# A nanobody against an Ancylostoma DUF4440 protein

The target is a DUF4440 domain-containing protein from Ancylostoma, possibly a single domain of it.

Target sequence: MSSCEEAKSILKPIFDQYSKELEEQQFEKVGPYYEPDAVLVHIGKKGTYGREAIMKEFVEFDKLMGKSTTKVSNERYQMAGDYIILSADYGTTTEKMGTIKGKFTQVWRKTNNKYMILHDEFSF

Starting nanobody, numbered sequentially like the target: QVQLQESGGGLVQAGGSLRLSCVASGRTSSSDAMVWFRQAPGKERKFVAAIYDYITIYAESVKGRFTISRDNAKNTVHLQMNSLKPEDTAVYYCHSLNTDTNEEYWGKGTQVTVSS

A model of the two together, with the target as the first chain:
């Protein structure tokens, strides 16, 4: 099994559950996927430091866009020691803002046998 | 109790430019999301562009041609429309959303007509 295939087998189930909870607007369940010191980067625009600030951003985006459905495509998984890097394209169909398309890259780090997001960057 | 007034619409030839303005009055907040929608005759209202905080969002059909901006000191949002096409013909509506209270308001609209 290649390191990319191994990375996918490990992270995809976790990412799918995280994505489902985010889509269901269950932000209290989404927060624990982020490390306390995680960073959210809107590429070229803004960096948000820390789990609590990131969750506030997600709540504000949710209010702006309304209920949304996201499709992810062209996923690439890479493993580097205790890190898994996931890059992909996304399209989000929103209630209020039409469809938003972009790219994201997440760095997940294993600590105590648990993968959590350390770095989450996106553009659209 | 927010009132939105659009202006700047008109008739323009394809390839031309127009600048729409939306002035908000009444109980307003600089943190409101400001949105442009458009509605062509017999069609549903469609999203054009939004500005909230540092974020700008554009419909794919206008990306690269339209620019949304906000002057918080004047409670005014602008939509600069360049390289206009006949399919941009519509009534353009200004919309505000307070993300804390979910209060929403709509303007009366301004007509944009792009002739070929």
């Amino acid at each position: 099994m290649s390191s990319c295939e191994e990375a996918k087998s490990i992270l995809k189930p976790i990412f799918d559950q995280y994505s489902k909870e985010l889509e269901e607007q269950q932000f209290e369940k989404v927060g624990p996927y982020y490390e306390p010191d995680a960073v959210l980067v809107h590429i070229g625009k803004k960096g948000t430091y820390g789990r609590e600030a990131i969750m506030k951003e997600f709540v504000e985006f949710d209010k702006l866009m309304g209920k949304s459905t996201t499709k992810v495509s062209n996923e690439r998984y890479q493993m580097a020691g205790d890190y898994i890097i996931l890059s992909a394209d996304y399209g989000t169909t929103t209630e209020k803002m039409g469809t938003i398309k972009g790219k994201f890259t997440q760095v997940w780090r294993k600590t105590n046998n648990k993968y959590m997001i350390l770095h989450d960057e996106f553009s659209f | 109790q927010v009132q939105l007034q659009e202006s700047g619409g008109g008739l323009v030839q394809a390839g031309g430019s127009l600048r729409l303005s939306c002035v908000a009055s009444g109980r307003t907040s600089s943190s409101d999301a400001m949105v442009w929608f458009r509605q062509a005759p017999g069609k549903e209202r469609k999203f054009v562009a939004a500005i909230y905080d540092y974020i700008t969002i554009y419909a794919e059909s206008v990306k690269g041609r339209f620019t949304i901006s906000r002057d918080n000191a004047k409670n005014t949002v602008h939509l600069q429309m360049n390289s206009l096409k006949p399919e941009d013909t519509a009534v353009y509506y200004c919309h505000s959303l307070n993300t804390d209270t979910n209060e929403e308001y709509w303007g009366k609209g301004t007509q944009v007509t792009v002739s070929s």

Every structure and every effect on binding described here is a computed prediction, not a measurement.

## CDR2 and CDR3 along the target's helix

Trial 1 makes two replacements in the starting nanobody, Asp53 to Lys in CDR2 and Leu97 to Phe in CDR3. The modelled interface improves. Asp53 forms a salt bridge with target Lys46, whereas Lys53, with the opposite charge, pairs with Glu60 on the target's helix. Leu97 only grazes target Lys63, Leu64 and Lys96, while the broader Phe ring rests against Lys96.

The neighbors adjust too. Binder Asp100 leaves an unfavorable spot near target Glu60 and forms a salt bridge with target Lys63. Binder Tyr54 gains a hydrogen bond to target Glu57 and binder Ile55 reaches target Leu64, while binder Thr99 loses its hydrogen bonds to target Glu60 and Lys63. Better charge pairing and fuller packing could both contribute, and the trial cannot separate them. This variant becomes the reference, the design on which subsequent replacements are made and against which they are compared.

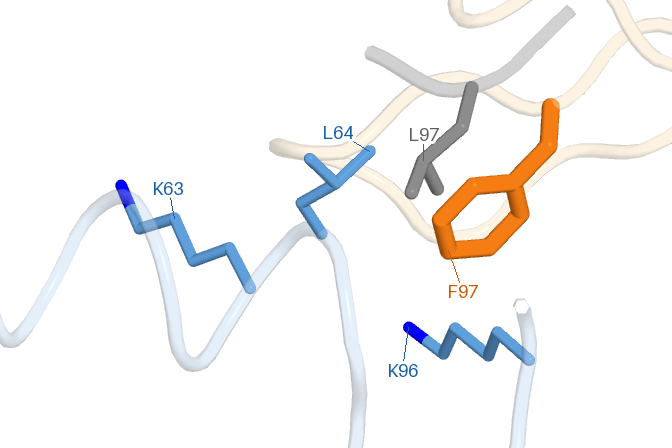
Binder Leu97 to Phe beside target Lys63, Leu64 and Lys96, with the old side chain in gray, the new one in orange and target residues in blue. Only one of the repeated predictions is pictured each time, with dashes for its possible hydrogen bonds; the text follows the consensus of the predictions, so the two can differ.

Trial 2 combines Ile55 to Thr in CDR2 with Thr99 to Ser in CDR3. The calculation strongly disfavors the pair. In the reference, Ile55 lies against a hydrophobic patch made of target Phe61, Leu64 and Phe124, and binder Thr99 leans on target Lys63. The variant cannot be placed reliably on the target, so its contacts are unknown. Both replacements remove nonpolar surface, and Thr55 would also bring a hydroxyl to an oily patch. Either could account for the loss, and neither is kept.

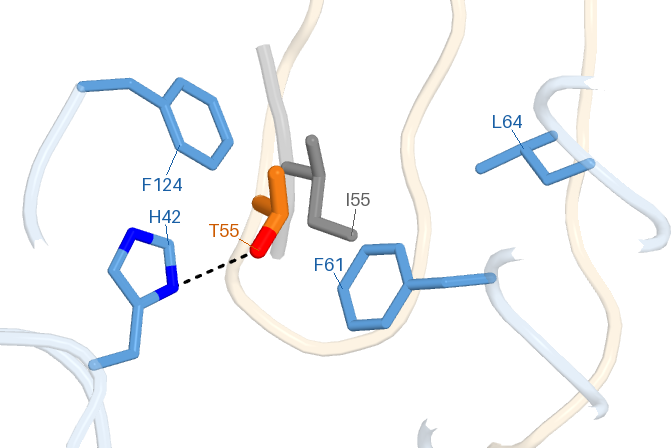
Binder Ile55 to Thr, shown with target His42, Phe61, Leu64 and Phe124.

## The CDR2 loop and its surroundings

In trial 3, binder Ile57 goes to Asp, which is expected to reduce affinity sharply. Ile57 nestles among target Met97, Ile100 and Phe124, all nonpolar, and with Asp the prediction finds no dependable binding arrangement. Burying a carboxylate means stripping away its water, and these side chains offer neither a positive charge nor a good hydrogen bond donor in return. That cost, together with the lost packing, is the likely explanation. Ile57 stays.

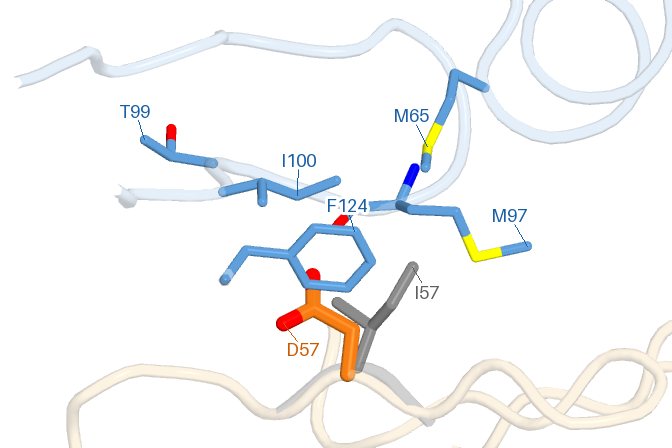
Binder Ile57 to Asp, with the variant laid onto the earlier design's pose near target Met65, Met97, Thr99, Ile100 and Phe124.

Trial 4 changes the residue between those two isoleucines, Thr56 to Glu. The variant comes out ahead in the prediction. Thr56 only brushes target Phe124, and Glu56 keeps that light touch while extending to the edge of target Lys45. No salt bridge appears, so the contacts explain little of the gain. A loose attraction between the acid and the lysine is plausible, particularly at a peripheral position where the charge could stay in water. Glu56 joins the reference.

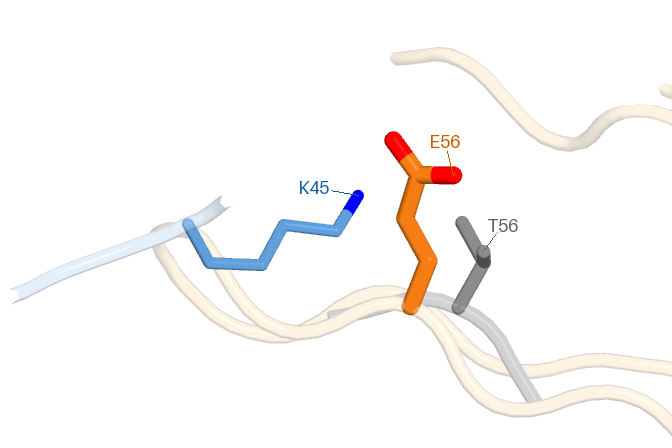
Binder Thr56 to Glu, shown with target Lys45.

Trial 5 replaces Glu56 with Ile and, in CDR3, Asp100 with Ile. The predicted effect is negative. Ile56 still skims target Phe124 but no longer approaches Lys45. Binder Ile100 has no lasting contact with the target, whereas Asp100 has its salt bridge to target Lys63. Each replacement thus removes an acid from near a lysine and provides no new packing, which suggests that hydrophobic side chains help little without a matching surface. How the loss divides between the two is unresolved, and the reference keeps both acids.

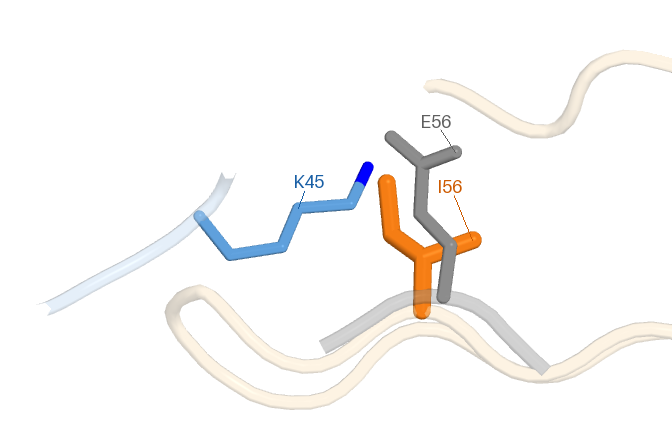
Binder Glu56 to Ile, shown with target Lys45.

Trial 6 tests Tyr54 to His in CDR2, and the modelled interface is essentially unchanged. Tyr54 lies against target His42, Lys45 and Lys46 and hydrogen bonds to target Glu57. His54 covers the same strand residues and makes its hydrogen bond to His42 instead. Elsewhere, binder Phe97 and Thr99 pick up contacts with target Lys63, while binder Glu60 loses touch with target Lys101. The site appears to accept either polar aromatic ring, with one hydrogen bond standing in for another. The reference retains Tyr54.

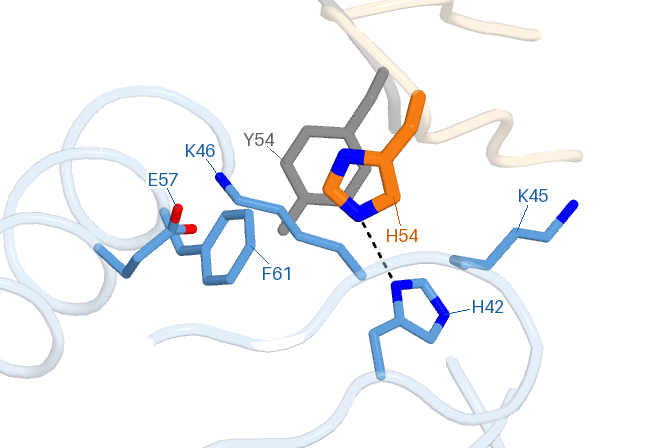
Binder Tyr54 to His among target His42, Lys45, Lys46, Glu57 and Phe61.

## CDR3 and nearby CDR1

Trial 7 takes binder Thr99 to Tyr. The modelled interface deteriorates severely. The compact threonine sits against target Lys63, but the tyrosine variant yields no trustworthy pose from which to read contacts. One reasonable inference is that space beside the target's helix is limited, and that a long, rigid ring cannot fit without displacing CDR3. The replacement is dropped.

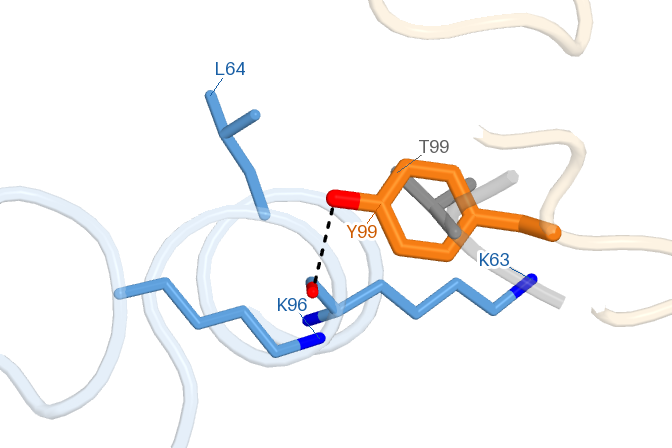
Binder Thr99 to Tyr, shown with target Lys63, Leu64 and Lys96.

With Phe97 to Gly, trial 8 falls far behind in the prediction. In the reference, the Phe ring covers Lys96 and Met97 in a target loop, and without it the nanobody has no well-defined placement. Glycine removes the whole side chain and makes the backbone more flexible, so both the packing and the shape of CDR3 may suffer. Since the starting design has Leu here, the result argues for nonpolar bulk without showing that it must be aromatic. Phe97 remains.

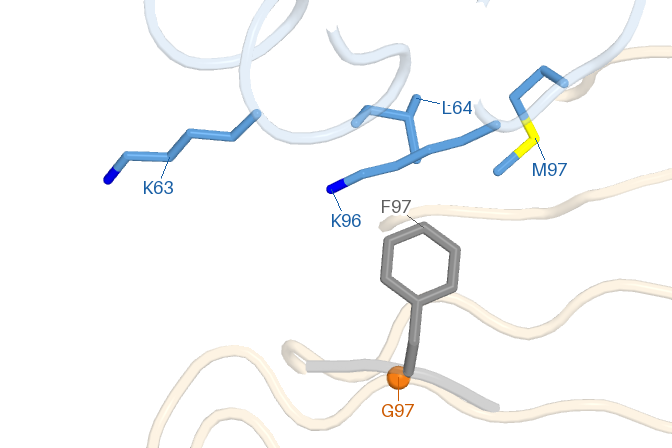
Binder Phe97 to Gly, with the variant laid onto the earlier design's pose near target Lys63, Leu64, Lys96 and Met97.

Trial 9 moves to CDR1 with Asp32 to Asn. The calculation shows no real preference. Neither side chain makes a persistent contact with the target, so removing the charge has no direct interaction to disturb. The contact between binder Glu60 and target Lys101 disappears, at no evident cost. Asp32 is retained.

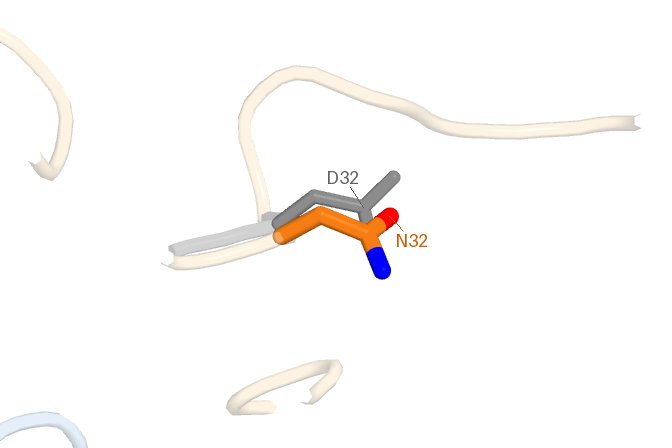
Binder Asp32 to Asn, with no target residue close enough to be drawn.

Trial 10 makes the same chemical change in CDR3, Asp100 to Asn, and predicted affinity holds roughly steady. The salt bridge to target Lys63 becomes a hydrogen bond to the same lysine. Asn has nearly the shape of Asp, and its amide oxygen can still accept a hydrogen bond, so a polar partner seems sufficient without a full charge. The Ile of trial 5 could offer neither, although its individual effect remains unknown. The reference keeps Asp100.

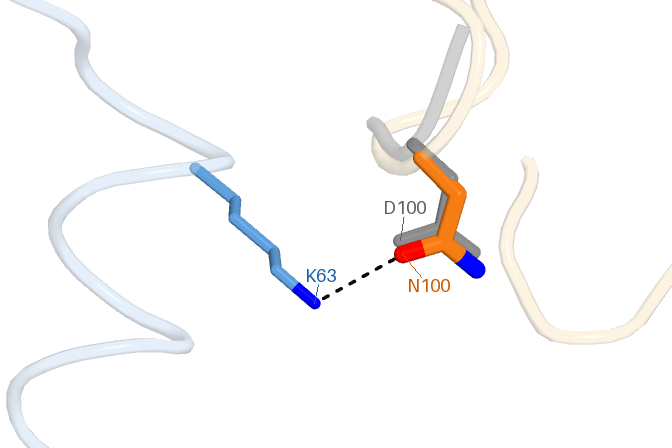
Binder Asp100 to Asn beside target Lys63.

Trial 11 replaces binder Thr99 with Ile, a change expected to enhance affinity. Where Thr rests on target Lys63 alone, Ile also reaches target Leu64, and binder Tyr52 gains packing against target Glu60. Ile shares the branched base of Thr but carries an ethyl group in place of the hydroxyl. It probably adds enough nonpolar surface to meet the leucine and the hydrocarbon stem of the lysine, while avoiding the bulk of Tyr. Ile99 is carried forward into the reference.

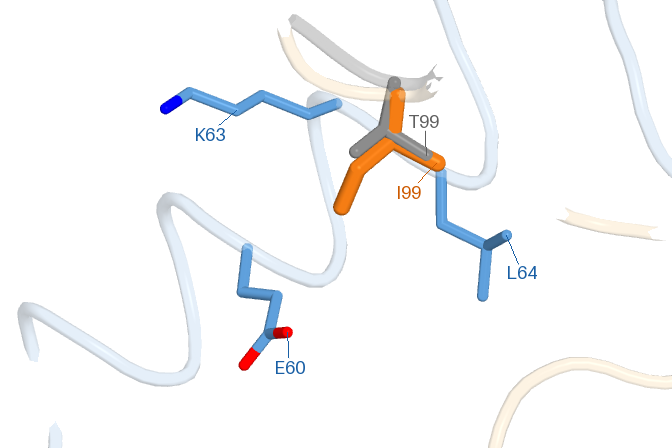
Binder Thr99 to Ile, shown with target Glu60, Lys63 and Leu64.

## The end of CDR2 and the CDR3 loop

Trial 12 is Tyr58 to Phe, at the end of CDR2. The predicted effect is neutral. Both rings make only glancing contact with the target's Thr99. The hydroxyl that distinguishes them has no apparent partner on the target, which would explain why it can be removed without consequence. Tyr58 stays in place.

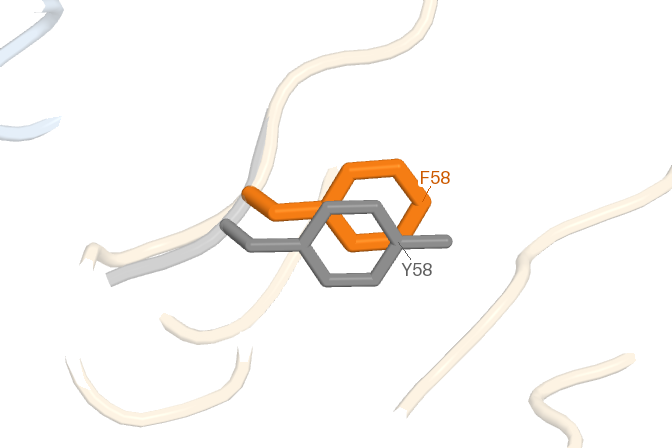
Binder Tyr58 to Phe, with no target residue near enough to appear.

Trial 13 pairs Asp100 to Asn with Glu104 to Asp, both in CDR3. The variant comes out level with the reference in the prediction. Asn100 again trades the salt bridge with target Lys63 for a hydrogen bond. Binder position 104 has no sustained contact with the target as either Glu or Asp, so shortening it probably matters little. Neither replacement is adopted.

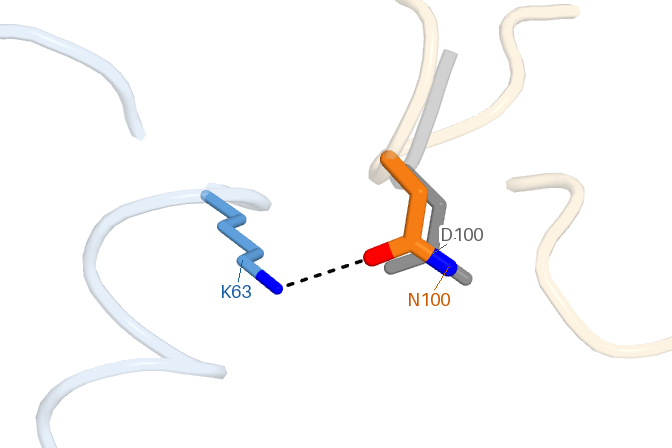
Binder Asp100 to Asn, shown with target Lys63.

In trial 14, binder Ile99 goes to Asp, and the calculation disfavors it heavily. Ile99 fits against target Lys63 and Leu64, whereas the Asp variant has no reliable pose. Although the lysine might seem an inviting partner, Asp would place a charge against the leucine and near the acidic target Glu60, while giving up the packing. Together with the Thr, Tyr and Ile results, this suggests a site suited to a modestly sized, uncharged side chain. The reference keeps Ile99.

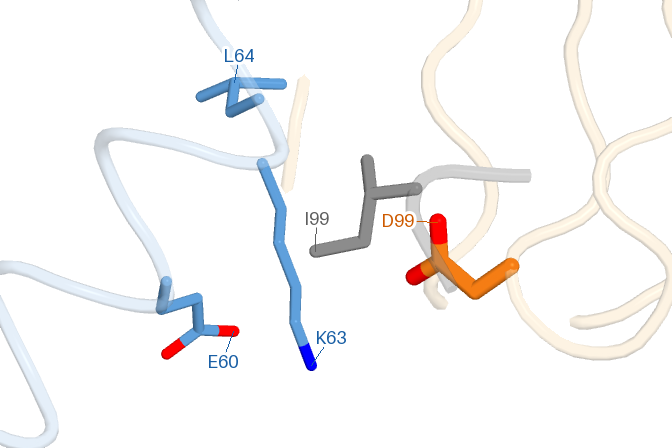
Binder Ile99 to Asp, with the variant laid onto the earlier design's pose near target Glu60, Lys63 and Leu64.

## CDR1 position 32 and CDR3 position 100

Trial 15 repeats Asp32 to Asn, now with Ile99 present in the binder. The modelled interface neither improves nor deteriorates appreciably. As in trial 9, neither residue engages the target consistently, which fits a position outside the binding surface. The replacement is not kept.

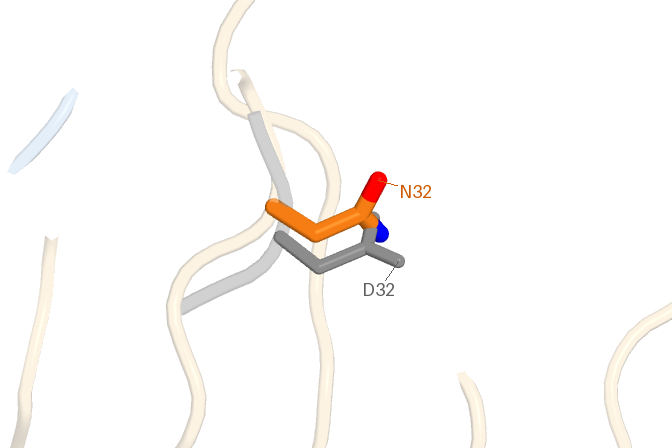
Binder Asp32 to Asn, with no target residue within drawing range.

Trial 16 applies Asp100 to Asn on its own to the current reference. Expected affinity is about the same. A hydrogen bond to target Lys63 once more takes the place of the salt bridge, supporting the view that the charge is dispensable when a polar contact survives. The reference is unchanged.

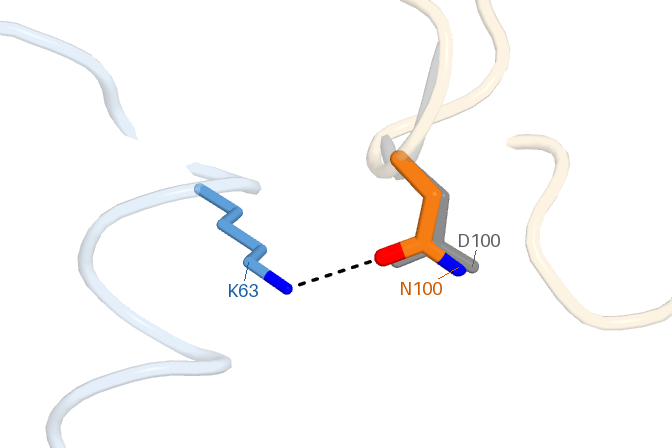
Binder Asp100 to Asn next to target Lys63.

## What the predictions favor against this target

The best design is the reference established in trial 11, carrying Asp53 to Lys, Thr56 to Glu, Leu97 to Phe and Thr99 to Ile. It comes out far ahead of the starting nanobody in the prediction, and its interface is modelled with confidence.

Final sequence: QVQLQESGGGLVQAGGSLRLSCVASGRTSSSDAMVWFRQAPGKERKFVAAIYKYIEIYAESVKGRFTISRDNAKNTVHLQMNSLKPEDTAVYYCHSFNIDTNEEYWGKGTQVTVSS

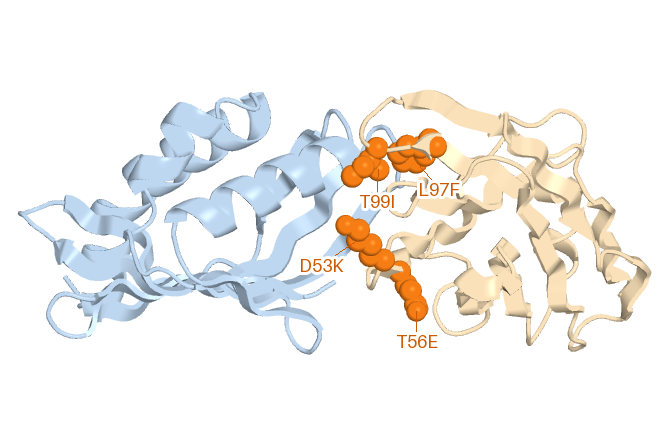
The whole final complex, with the target in pale blue, the binder in pale orange and the side chains that differ from the start as orange spheres.

The predictions favor a nonpolar center. Binder Ile55 meets target Phe61 and Phe124, and binder Ile57 meets target Met65, Met97, Ile100 and Phe124. Target Met97 is further enclosed by binder Phe47, Ala50 and Phe97, the last of which also covers target Lys96. Position 97 appears to need a substantial hydrophobic side chain, while position 99 does best with the compact, branched Ile against target Lys63 and Leu64.

Around that center, the calculations favor polar partners matched to the target's charges. Binder Lys53 pairs with target Glu60, though its benefit is seen only together with Phe97. Binder Tyr52 and Asn102, neither of them varied, hydrogen bond to target Glu60 and Lys96 respectively. Glu is preferred to Thr at binder position 56, near target Lys45. Position 54 accepts Tyr or His against target His42, Lys45 and Lys46, and position 100 accepts Asp or Asn facing target Lys63. Conservative replacements at binder positions 32, 58 and 104 make little predicted difference.

The changes to avoid, according to the predictions, are Asp at binder position 57 or 99, a ring as large as Tyr at 99, and Gly at 97. Also disfavored, though tested only as pairs, are shrinking positions 55 and 99 to Thr and Ser, and replacing the acids at 56 and 100 with Ile.